Biochemist: What is the target, and what are we starting from?

Structural biologist: It is a NEAT domain-containing protein from Bacilli; NEAT domains are best known for binding heme. The binder is a 67-residue helical miniprotein. Both the structures and the verdicts on binding come from computation, not from the bench.

Biochemist: Here are the two sequences.
Target: MFSKKMFILATVVSSIGFGIAAPNIHADNVANATSSQVSNSAKYTDGMYQVNTTYLKQGTTNASTMGKYMSAVSDVTIKGNTAKLTISANSASSAKMITGFSINGTSGVKNGNSWTFTLPTSVLENTLNGHVDINVIFFTESQPVDVKLDMSSVN
Starting binder: SIKAMQRILEKIESILFKQKRFVEENYGGSKIGKKILKIIDKKLFQVGALQLILEYMEYLEKKAKNN

Backbone model:
């Protein structure tokens, strides 16, 4: 149990550049070199990141009920100008009743409790326009829900 | 009314989340605790589905008012 938390922390540090963090004992040289090796047209360094995620009532800053049933952390994999965003339900029960999730008109690929989207990196700091498809016994609807990523952790 | 139902469901939801957090913190590693968590999660999703329906009805009301 404790080792799983340490593994997750180590993975996050590795994706942010833990090898860079070891050179961060001499941070000025390695940090500058890493920044120099990232494409000048790329907004973010390639890698895998976990970012805080907020679900909002469409067009507002008010929390959507959807956020209570989703993980507050999402995975973002950056490669050049393309990102893969993976958002997750916070339980298997929640995931079963969510039959679809789209962001900016693009349907996510469901895998277990998660949906994966391919997005341009240029939109990641915007409030993303989402729709969630709910299918419970007698109710099936597509509902708007905005998705906001905290990309400040990615730098 | 929509708001009255929302207030009732929010109270039920708050109680279920408190129960979930209590079971996670005190019994989360046991088989019986995991079974109880599955039951709480099912109830939470049922309450959450009703809340999402009501949130959608609010959205439709605002959309109709703006037309």
């Amino acid at each position: 149990m404790f080792s799983k938390k340490m593994f997750i922390l180590a993975t996050v540090v590795s994706s942010i550049g833990f090898g860079i963090a070891a050179p961060n004992i001499h941070a000025d040289n390695v940090a500058n070199a890493t920044s120099s090796q990232v494409s000048n047209s790329a907004k973010y360094t390639d890698g895998m990141y976990q970012v805080n995620t907020t679900y909002l009532k469409q067009g507002t800053t008010n929390a959507s009920t959807m956020g209570k049933y989703m993980s507050a952390v999402s995975d973002v994999t950056i490669k050049g100008n393309t990102a893969k965003l993976t958002i997750s339900a916070n339980s298997a029960s929640s995931a079963k009743m969510i039959t679809g999730f789209s962001i900016n008109g693009t349907s996510g690929v469901k895998n277990g409790n998660s949906w994966t989207f391919t997005l341009p990196t240029s939109v990641l700091e915007n409030t993303l326009n989402g729709h969630v498809d709910i299918n419970v016994i007698f109710f099936t609807e597509s509902q708007p829900v905005d998705v906001k990523l905290d990309m400040s952790s990615v730098n | 009314s929509i708001k009255a139902m929302q207030r009732i469901l929010e109270k039920i939801e708050s109680i279920l989340f408190k129960q979930k957090r209590f079971v996670e913190e005190n019994y989360g590693g046991s088989k019986i605790g995991k079974k109880i968590l599955k039951i709480i999660d099912k109830k939470l999703f049922q309450v959450g589905a009703l809340q999402l329906i009501l949130e959608y009805m609010e959205y439709l009301e605002k959309k109709a008012k703006n037309n």
What does the site look like?

Structural biologist: It combines helix and strand surfaces. The target offers greasy residues such as Leu9, Met66, Ile134 and Phe139, the aromatic ring of Tyr69, and charges at Lys57, Lys68 and Glu141. The binder's helix 2 makes most of the contacts, and helix 1 adds a few. The starting binder is the current lead until something is predicted to beat it.

Biochemist: Step one is Glu55→Tyr. In helix 2, Glu55 lies against the target's Lys57 and Ser64 and hydrogen-bonds to Ser64 and Thr65. Is the variant going to bind the target worse?

Structural biologist: Yes, far worse by prediction, so the current lead stays. The modelled complex is too uncertain to read contacts for Tyr55. Tyrosine is bulkier and lacks glutamate's negative charge, which probably suits this polar patch beside a lysine.

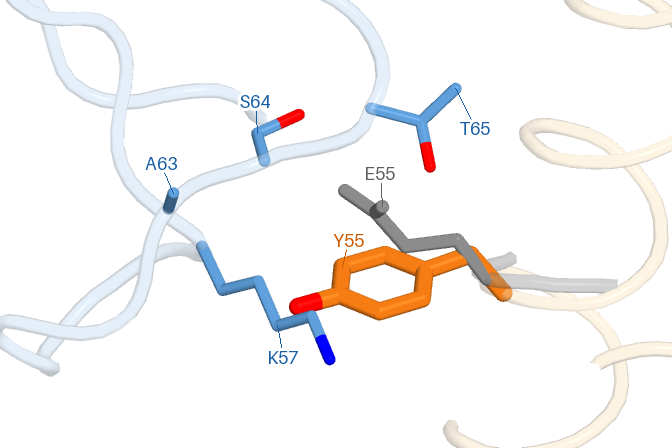
Glu55→Tyr near the target's Lys57, Ala63, Ser64 and Thr65, with the old side chain gray, the new one orange and target residues blue. Dashes in these pictures mark polar contacts in a single prediction; the discussion ignores those that don't recur across predictions.

Biochemist: Next, Glu13→Thr. In helix 1, Glu13 forms a salt bridge with the target's Lys68 and a hydrogen bond to its Tyr69. We are deciding which designs to keep, so should this one bind worse than the current lead?

Structural biologist: No, about the same is expected, and the lead is unchanged. Thr13 has only slight contact with Lys68 and Tyr69, since it carries no charge to pair with the lysine. The pose shifts, and binder residue Glu10 now bridges to Lys68 while Gln51 hydrogen-bonds to Tyr69. Those gains may offset the loss.

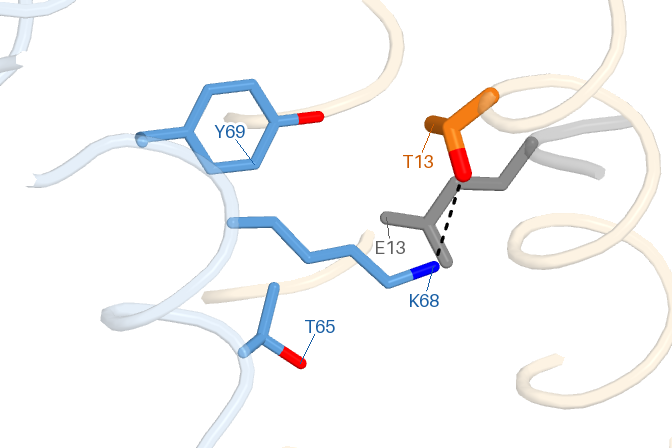
Glu13→Thr near the target's Thr65, Lys68 and Tyr69.

Biochemist: Now a triple, Phe17→Glu/Ala49→Val/Glu55→Tyr. Phe17, in helix 1, packs against the target's Lys68 and Tyr69; Ala49, in helix 2, against its Val136; Glu55 holds Ser64 and Thr65 as before. Compared with the current lead, has binding improved?

Structural biologist: No, predicted binding has declined, and by a large margin. The lead stands. None of the three new residues has a placement we can trust. Glu55→Tyr was just as damaging alone, so it may account for much of this, but the other two mutations can't be judged from this step.

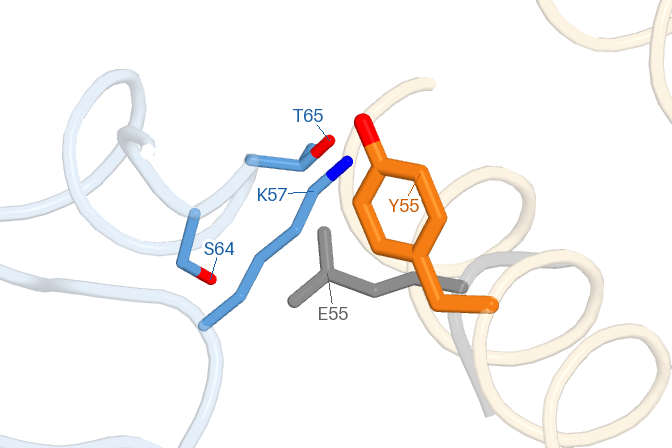
Glu55→Tyr from the triple variant, near the target's Lys57, Ser64 and Thr65.

Biochemist: Consider Leu52→His. Leu52 sits in helix 2, packed against the target's Thr65, Met66 and Ile134. Does the mutation raise, lower or preserve binding?

Structural biologist: It lowers it greatly, according to the model, and the lead is kept. His52 has no reliable pose. Histidine is more polar than leucine, which probably fits poorly against Met66 and Ile134.

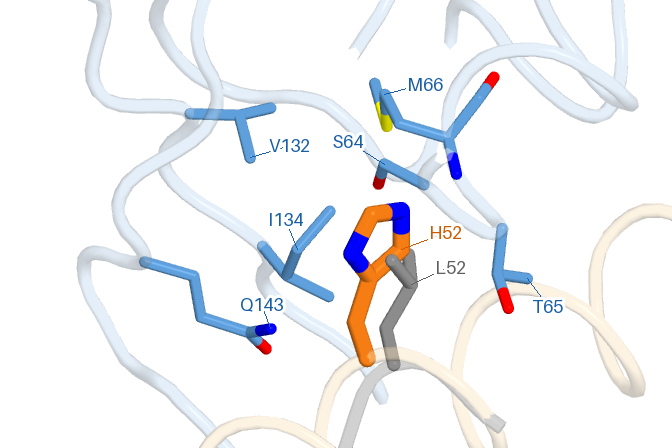
Leu52→His near the target's Ser64, Thr65, Met66, Val132, Ile134 and Gln143.

Biochemist: Back to position 55. True or false: Glu55→Leu, which swaps the residue holding Ser64 and Thr65 for a greasy one, would boost the binder's affinity for the target.

Structural biologist: False; predicted affinity goes down, again by a lot, and the lead remains. Leu55 can't be placed with confidence. Leucine's side chain has neither charge nor hydrogen-bonding groups, so it can't replace what glutamate does here.

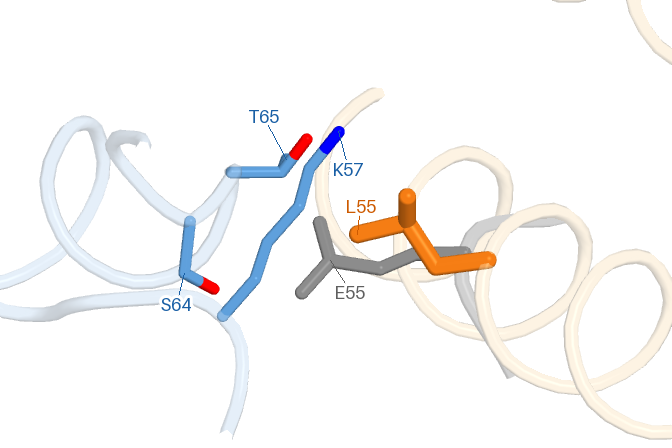
Glu55→Leu near the target's Lys57, Ser64 and Thr65.

Biochemist: How would Asp41→Tyr change the interaction? Asp41 is at the edge of the interface in helix 2, only grazing the target's Ser91 and Ser93.

Structural biologist: It is expected to strengthen it, and this variant becomes the current lead. Tyr41 itself has no lasting contact with the target. Instead the pose shifts: the backbones of Phe45 and Ala49 now hydrogen-bond to the target's Tyr69, and Phe45 packs on that ring. Phe17 lets go of the target, and Glu13 keeps only its salt bridge. The new contacts may help, but they don't show why tyrosine in particular brings them about.

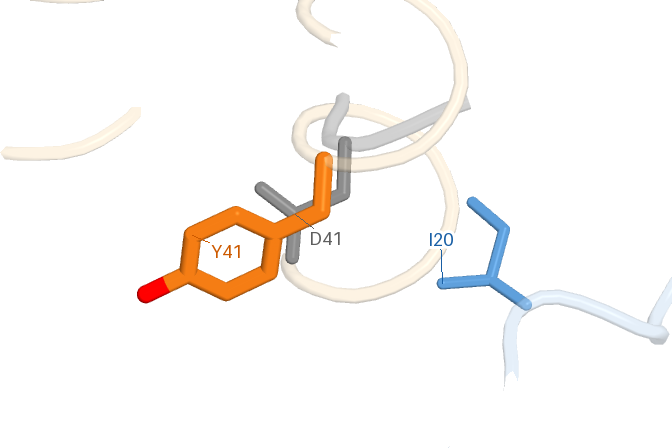
Asp41→Tyr near the target's Ile20.

Biochemist: From that new lead, take Ile40→Leu. Ile40 is in helix 2 with no steady contact to the target. Is the variant going to bind worse?

Structural biologist: No, about equally well by prediction, so it isn't carried forward. Leu40 makes no steady contact either, despite a shift in pose. Exchanging two greasy residues of similar size away from the target plausibly matters little.

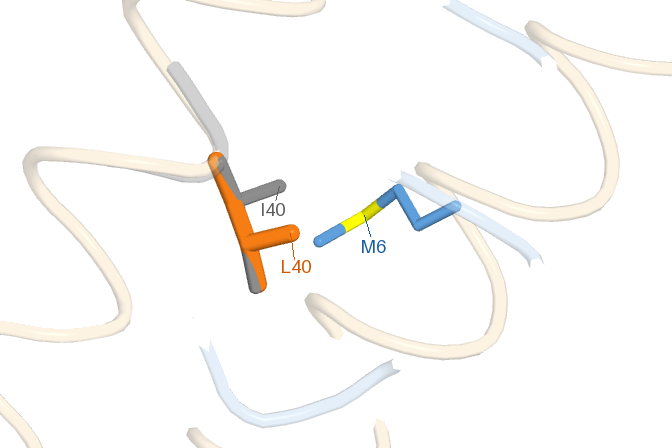
Ile40→Leu, with the target's Met6 drawn.

Biochemist: Next is Ile53→Leu, in helix 2, where Ile53 packs on the target's Phe139. Which do we keep: should the variant bind worse than the current lead?

Structural biologist: No, it should bind better, so Leu53 joins Tyr41 in the lead. Leu53 still packs on Phe139. Around it, Lys43 gains contact with the target's Ile16 and Gly17, and Ala49 with Phe138, while Tyr56 loses a hydrogen bond to Glu141. The two side chains are so alike that the benefit, if real, more likely comes from this resettling than from new chemistry.

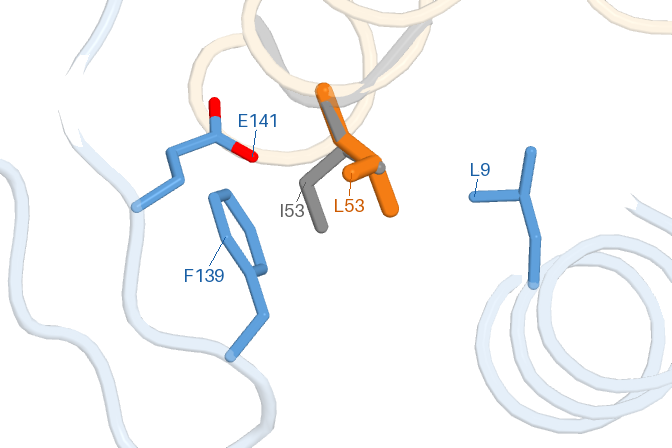
Ile53→Leu near the target's Leu9, Phe139 and Glu141.

Biochemist: Then Leu52→Phe. In this lead Leu52 packs on the target's Thr65, Met66 and Tyr69, and its backbone hydrogen-bonds to Gln143. Has the mutation improved binding?

Structural biologist: No, binding is predicted to decline sharply, and the lead holds. Yet Phe52 touches everything Leu52 did, plus Met97 and Ile134. The backbone hydrogen bond to Gln143 is gone, as are Lys43's contacts. The contact list doesn't really explain so large a drop; phenylalanine's extra bulk is one possible cause.

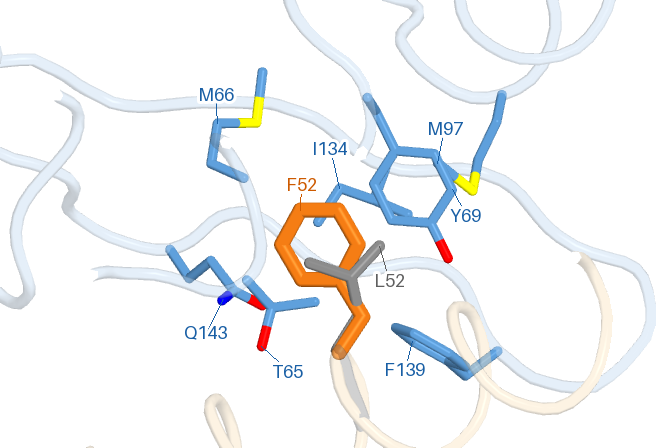
Leu52→Phe near the target's Thr65, Met66, Tyr69, Met97, Ile134, Phe139 and Gln143.

Biochemist: Consider Glu13→Asp, at the helix 1 position that bridges to the target's Lys68. Does it raise, lower or preserve binding?

Structural biologist: It preserves it, as far as the model can tell, and the lead doesn't change. Asp13 keeps the salt bridge with Lys68, as expected from a side chain with the same charge.

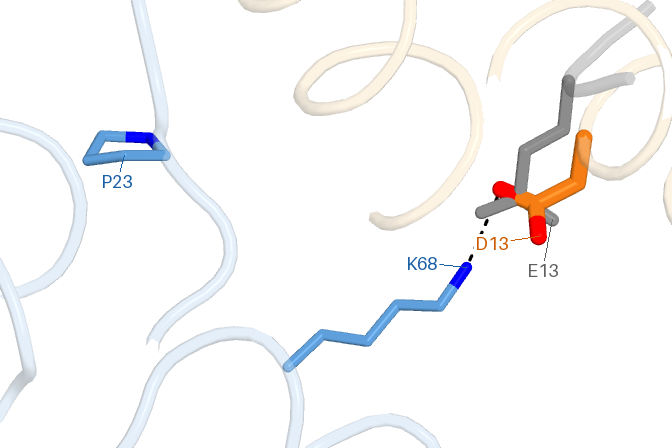
Glu13→Asp near the target's Pro23 and Lys68.

Biochemist: True or false: Ser1→His/Leu52→Val/Leu54→Phe would boost affinity. Ser1 has no steady contact, Leu52 packs on the target's Thr65, Met66 and Tyr69, and Leu54, also in helix 2, packs on its Leu9.

Structural biologist: False; affinity is predicted to go down, and far down, so the lead stays. No new contacts can be read with confidence. Valine is smaller than leucine and may fill the space at 52 less well, but the three mutations can't be separated here.

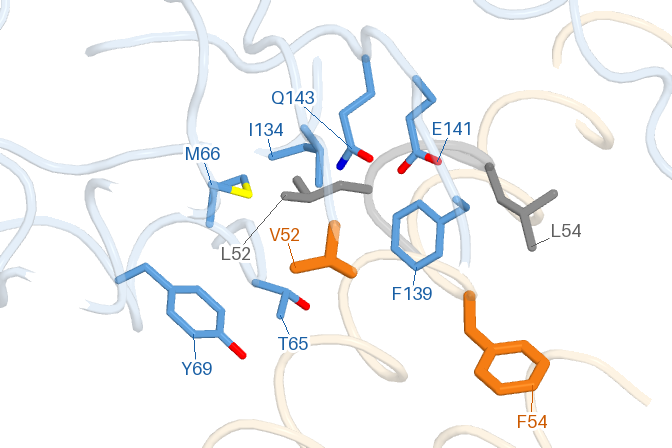
Leu52→Val and Leu54→Phe near the target's Thr65, Met66, Tyr69, Ile134, Phe139, Glu141 and Gln143.

Biochemist: How would Ala49→Gln/Leu50→Trp/Leu52→Arg change the interaction? All are in helix 2. Ala49 packs on the target's Phe138 and Phe139 and bonds to Tyr69 through its backbone, Leu50 packs on Leu9, Val12 and Phe138, and Leu52 is as before.

Structural biologist: It would weaken it severely, the predictions say, and the lead is retained. The new residues have no dependable pose. A charged arginine in place of Leu52 is a plausible problem beside Met66, though the blame can't be assigned among the three.

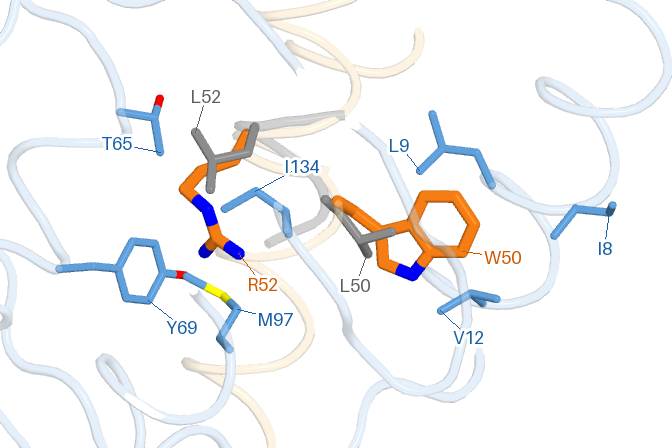
Leu50→Trp and Leu52→Arg near the target's Ile8, Leu9, Val12, Thr65, Tyr69, Met97 and Ile134.

Biochemist: Now Leu50→Val alone, where Leu50 packs on the target's Leu9, Val12 and Phe138. Is it going to bind worse?

Structural biologist: No, about equally well is the prediction, and the lead stands. The shorter Val50 keeps only Phe138. It is still greasy, which may be enough at this spot.

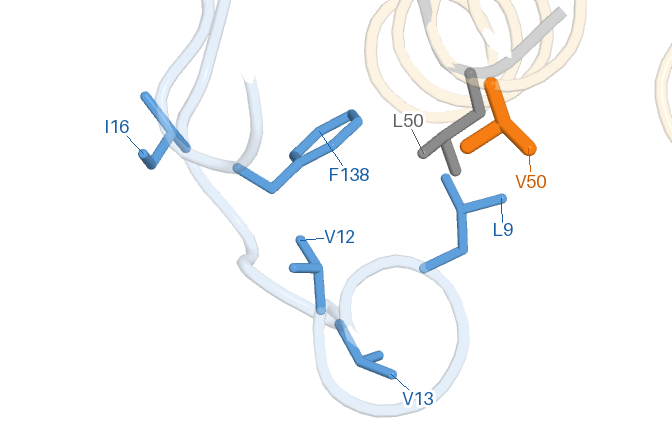
Leu50→Val near the target's Leu9, Val12, Val13, Ile16 and Phe138.

Biochemist: Another triple: Glu13→Asp/Ala49→Gln/Leu53→Lys. Glu13 bridges to the target's Lys68, Ala49 touches Phe138 and Phe139, and Leu53 packs on Phe139. Do we keep it, or should it bind worse than the current lead?

Structural biologist: No, it should bind better, and all three mutations enter the lead. Asp13 holds the bridge to Lys68. Gln49 keeps its backbone bond to Tyr69 and now packs on Val136. Lys53 still covers Phe139 and adds a salt bridge with the target's Glu141, an attraction of opposite charges that may contribute. Asp13 made no difference alone, but the shares of Gln49 and Lys53 remain unresolved.

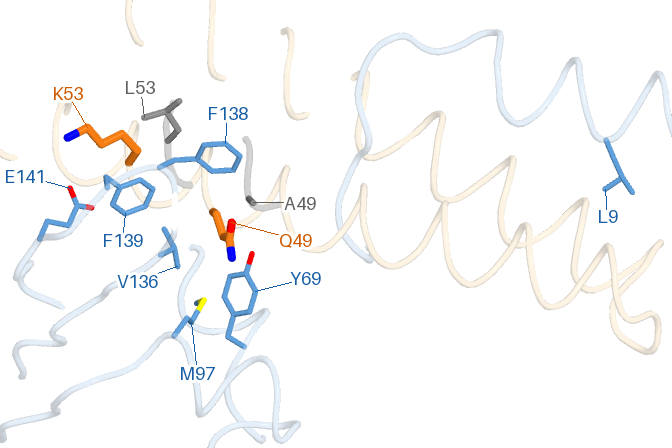
Ala49→Gln and Leu53→Lys near the target's Leu9, Tyr69, Met97, Val136, Phe138, Phe139 and Glu141.

Biochemist: With that as the lead, what of Lys3→Pro/Phe17→Leu/Lys18→Arg? All three are in helix 1, without steady target contact. Has binding improved?

Structural biologist: No, it is predicted to be on a par, so the lead is unchanged. The replacements don't settle on the target either, which probably explains the small effect.

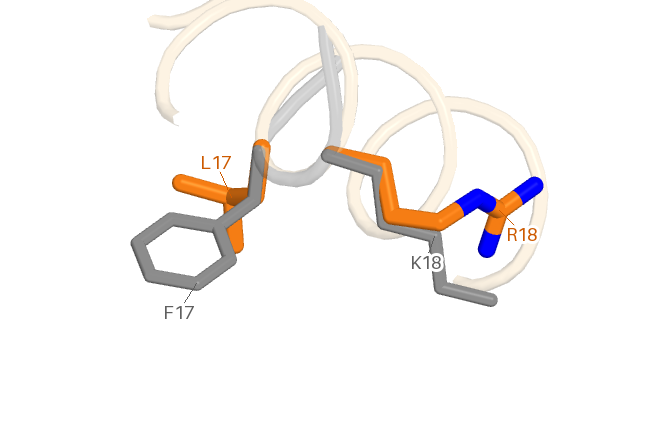
Phe17→Leu and Lys18→Arg, with no target residue close enough to be drawn.

Biochemist: Consider Ser14→Ala, in helix 1, where the serine has no steady contact. Raise, lower or preserve?

Structural biologist: It preserves binding, by prediction, and the lead stays. Ala14 also makes no steady contact, so losing a small polar group here seems to cost little.

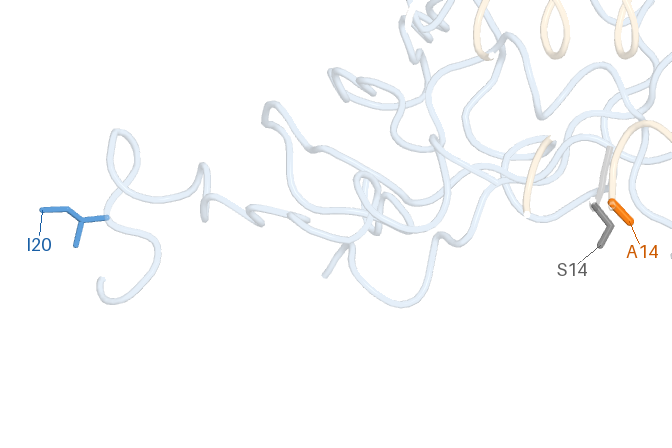
Ser14→Ala, with the target's Ile20 drawn.

Biochemist: True or false: Lys43→Val would boost affinity. In this lead Lys43, in helix 2, only brushes the target's loop around Ile16, Gly17 and Ile20.

Structural biologist: False; affinity is expected to stay level, and the lead is kept. Val43 loses even that light touch. The lysine was probably contributing little.

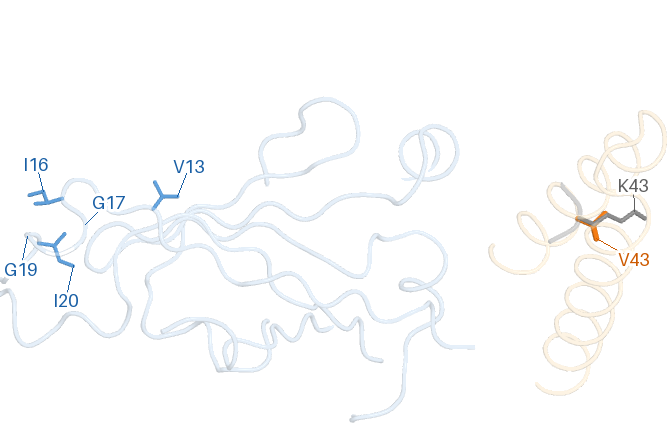
Lys43→Val near the target's Val13, Ile16, Gly17, Gly19 and Ile20.

Biochemist: How would Ile36→Val change things? Ile36, in helix 2, lightly touches the target's Leu9.

Structural biologist: It likely wouldn't change the interaction, so the lead remains. Val36 has no steady contact. It is one carbon smaller and equally greasy, a mild change at a spot that barely meets the target.

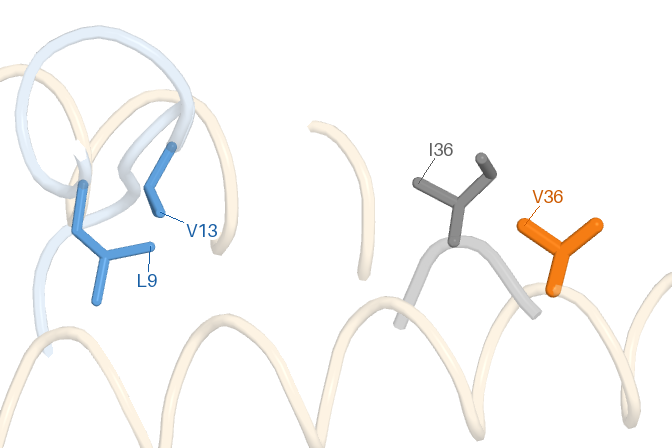
Ile36→Val near the target's Leu9 and Val13.

Biochemist: So which design is best overall?

Structural biologist: The one carrying Asp13, Tyr41, Gln49 and Lys53, predicted to bind far better than the starting binder.
Best design: SIKAMQRILEKIDSILFKQKRFVEENYGGSKIGKKILKIIYKKLFQVGQLQLKLEYMEYLEKKAKNN

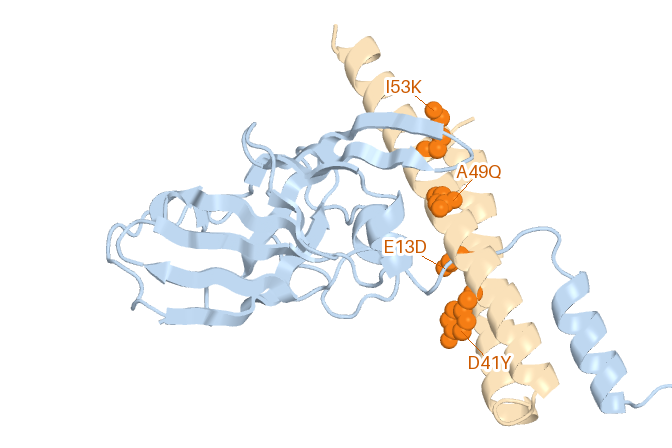
The whole complex, target pale blue and binder pale orange, with side chains that differ from the start as orange spheres.

Biochemist: What does this target want from a binder?

Structural biologist: The predictions favor a helix 2 that carries most of the interface. Position 55 wants glutamate, for Ser64 and Thr65 beside Lys57; tyrosine and leucine both fail there. Position 52 wants leucine against Thr65, Met66, Tyr69 and Ile134. Histidine and phenylalanine fail alone, and valine and arginine appear only in failing combinations.

Position 53 needs a side chain that covers Phe139, and lysine can also pair with Glu141, though its gain came alongside other changes. Glutamine at 49 shares that doubt: it appears in one improved triple and one failed one. Position 50 tolerates leucine or valine; tryptophan is suspect but was never isolated.

Biochemist: And helix 1?

Structural biologist: An acid at 13 pairs with Lys68, and aspartate serves as well as glutamate. It may not be essential, since threonine held level in the starting binder. Tyrosine at 41 is favored, for reasons the contacts leave open.

Phe45, Tyr56, Glu58 and Tyr59 also touch the target in the best model, on Tyr69, Glu141, Lys57 and Pro144 among others, but no step changes them, so keeping them is simply the cautious choice. Positions 14, 36, 40 and 43 tolerate the mild changes tried. Above all, avoid losing the glutamate at 55 or the leucine at 52.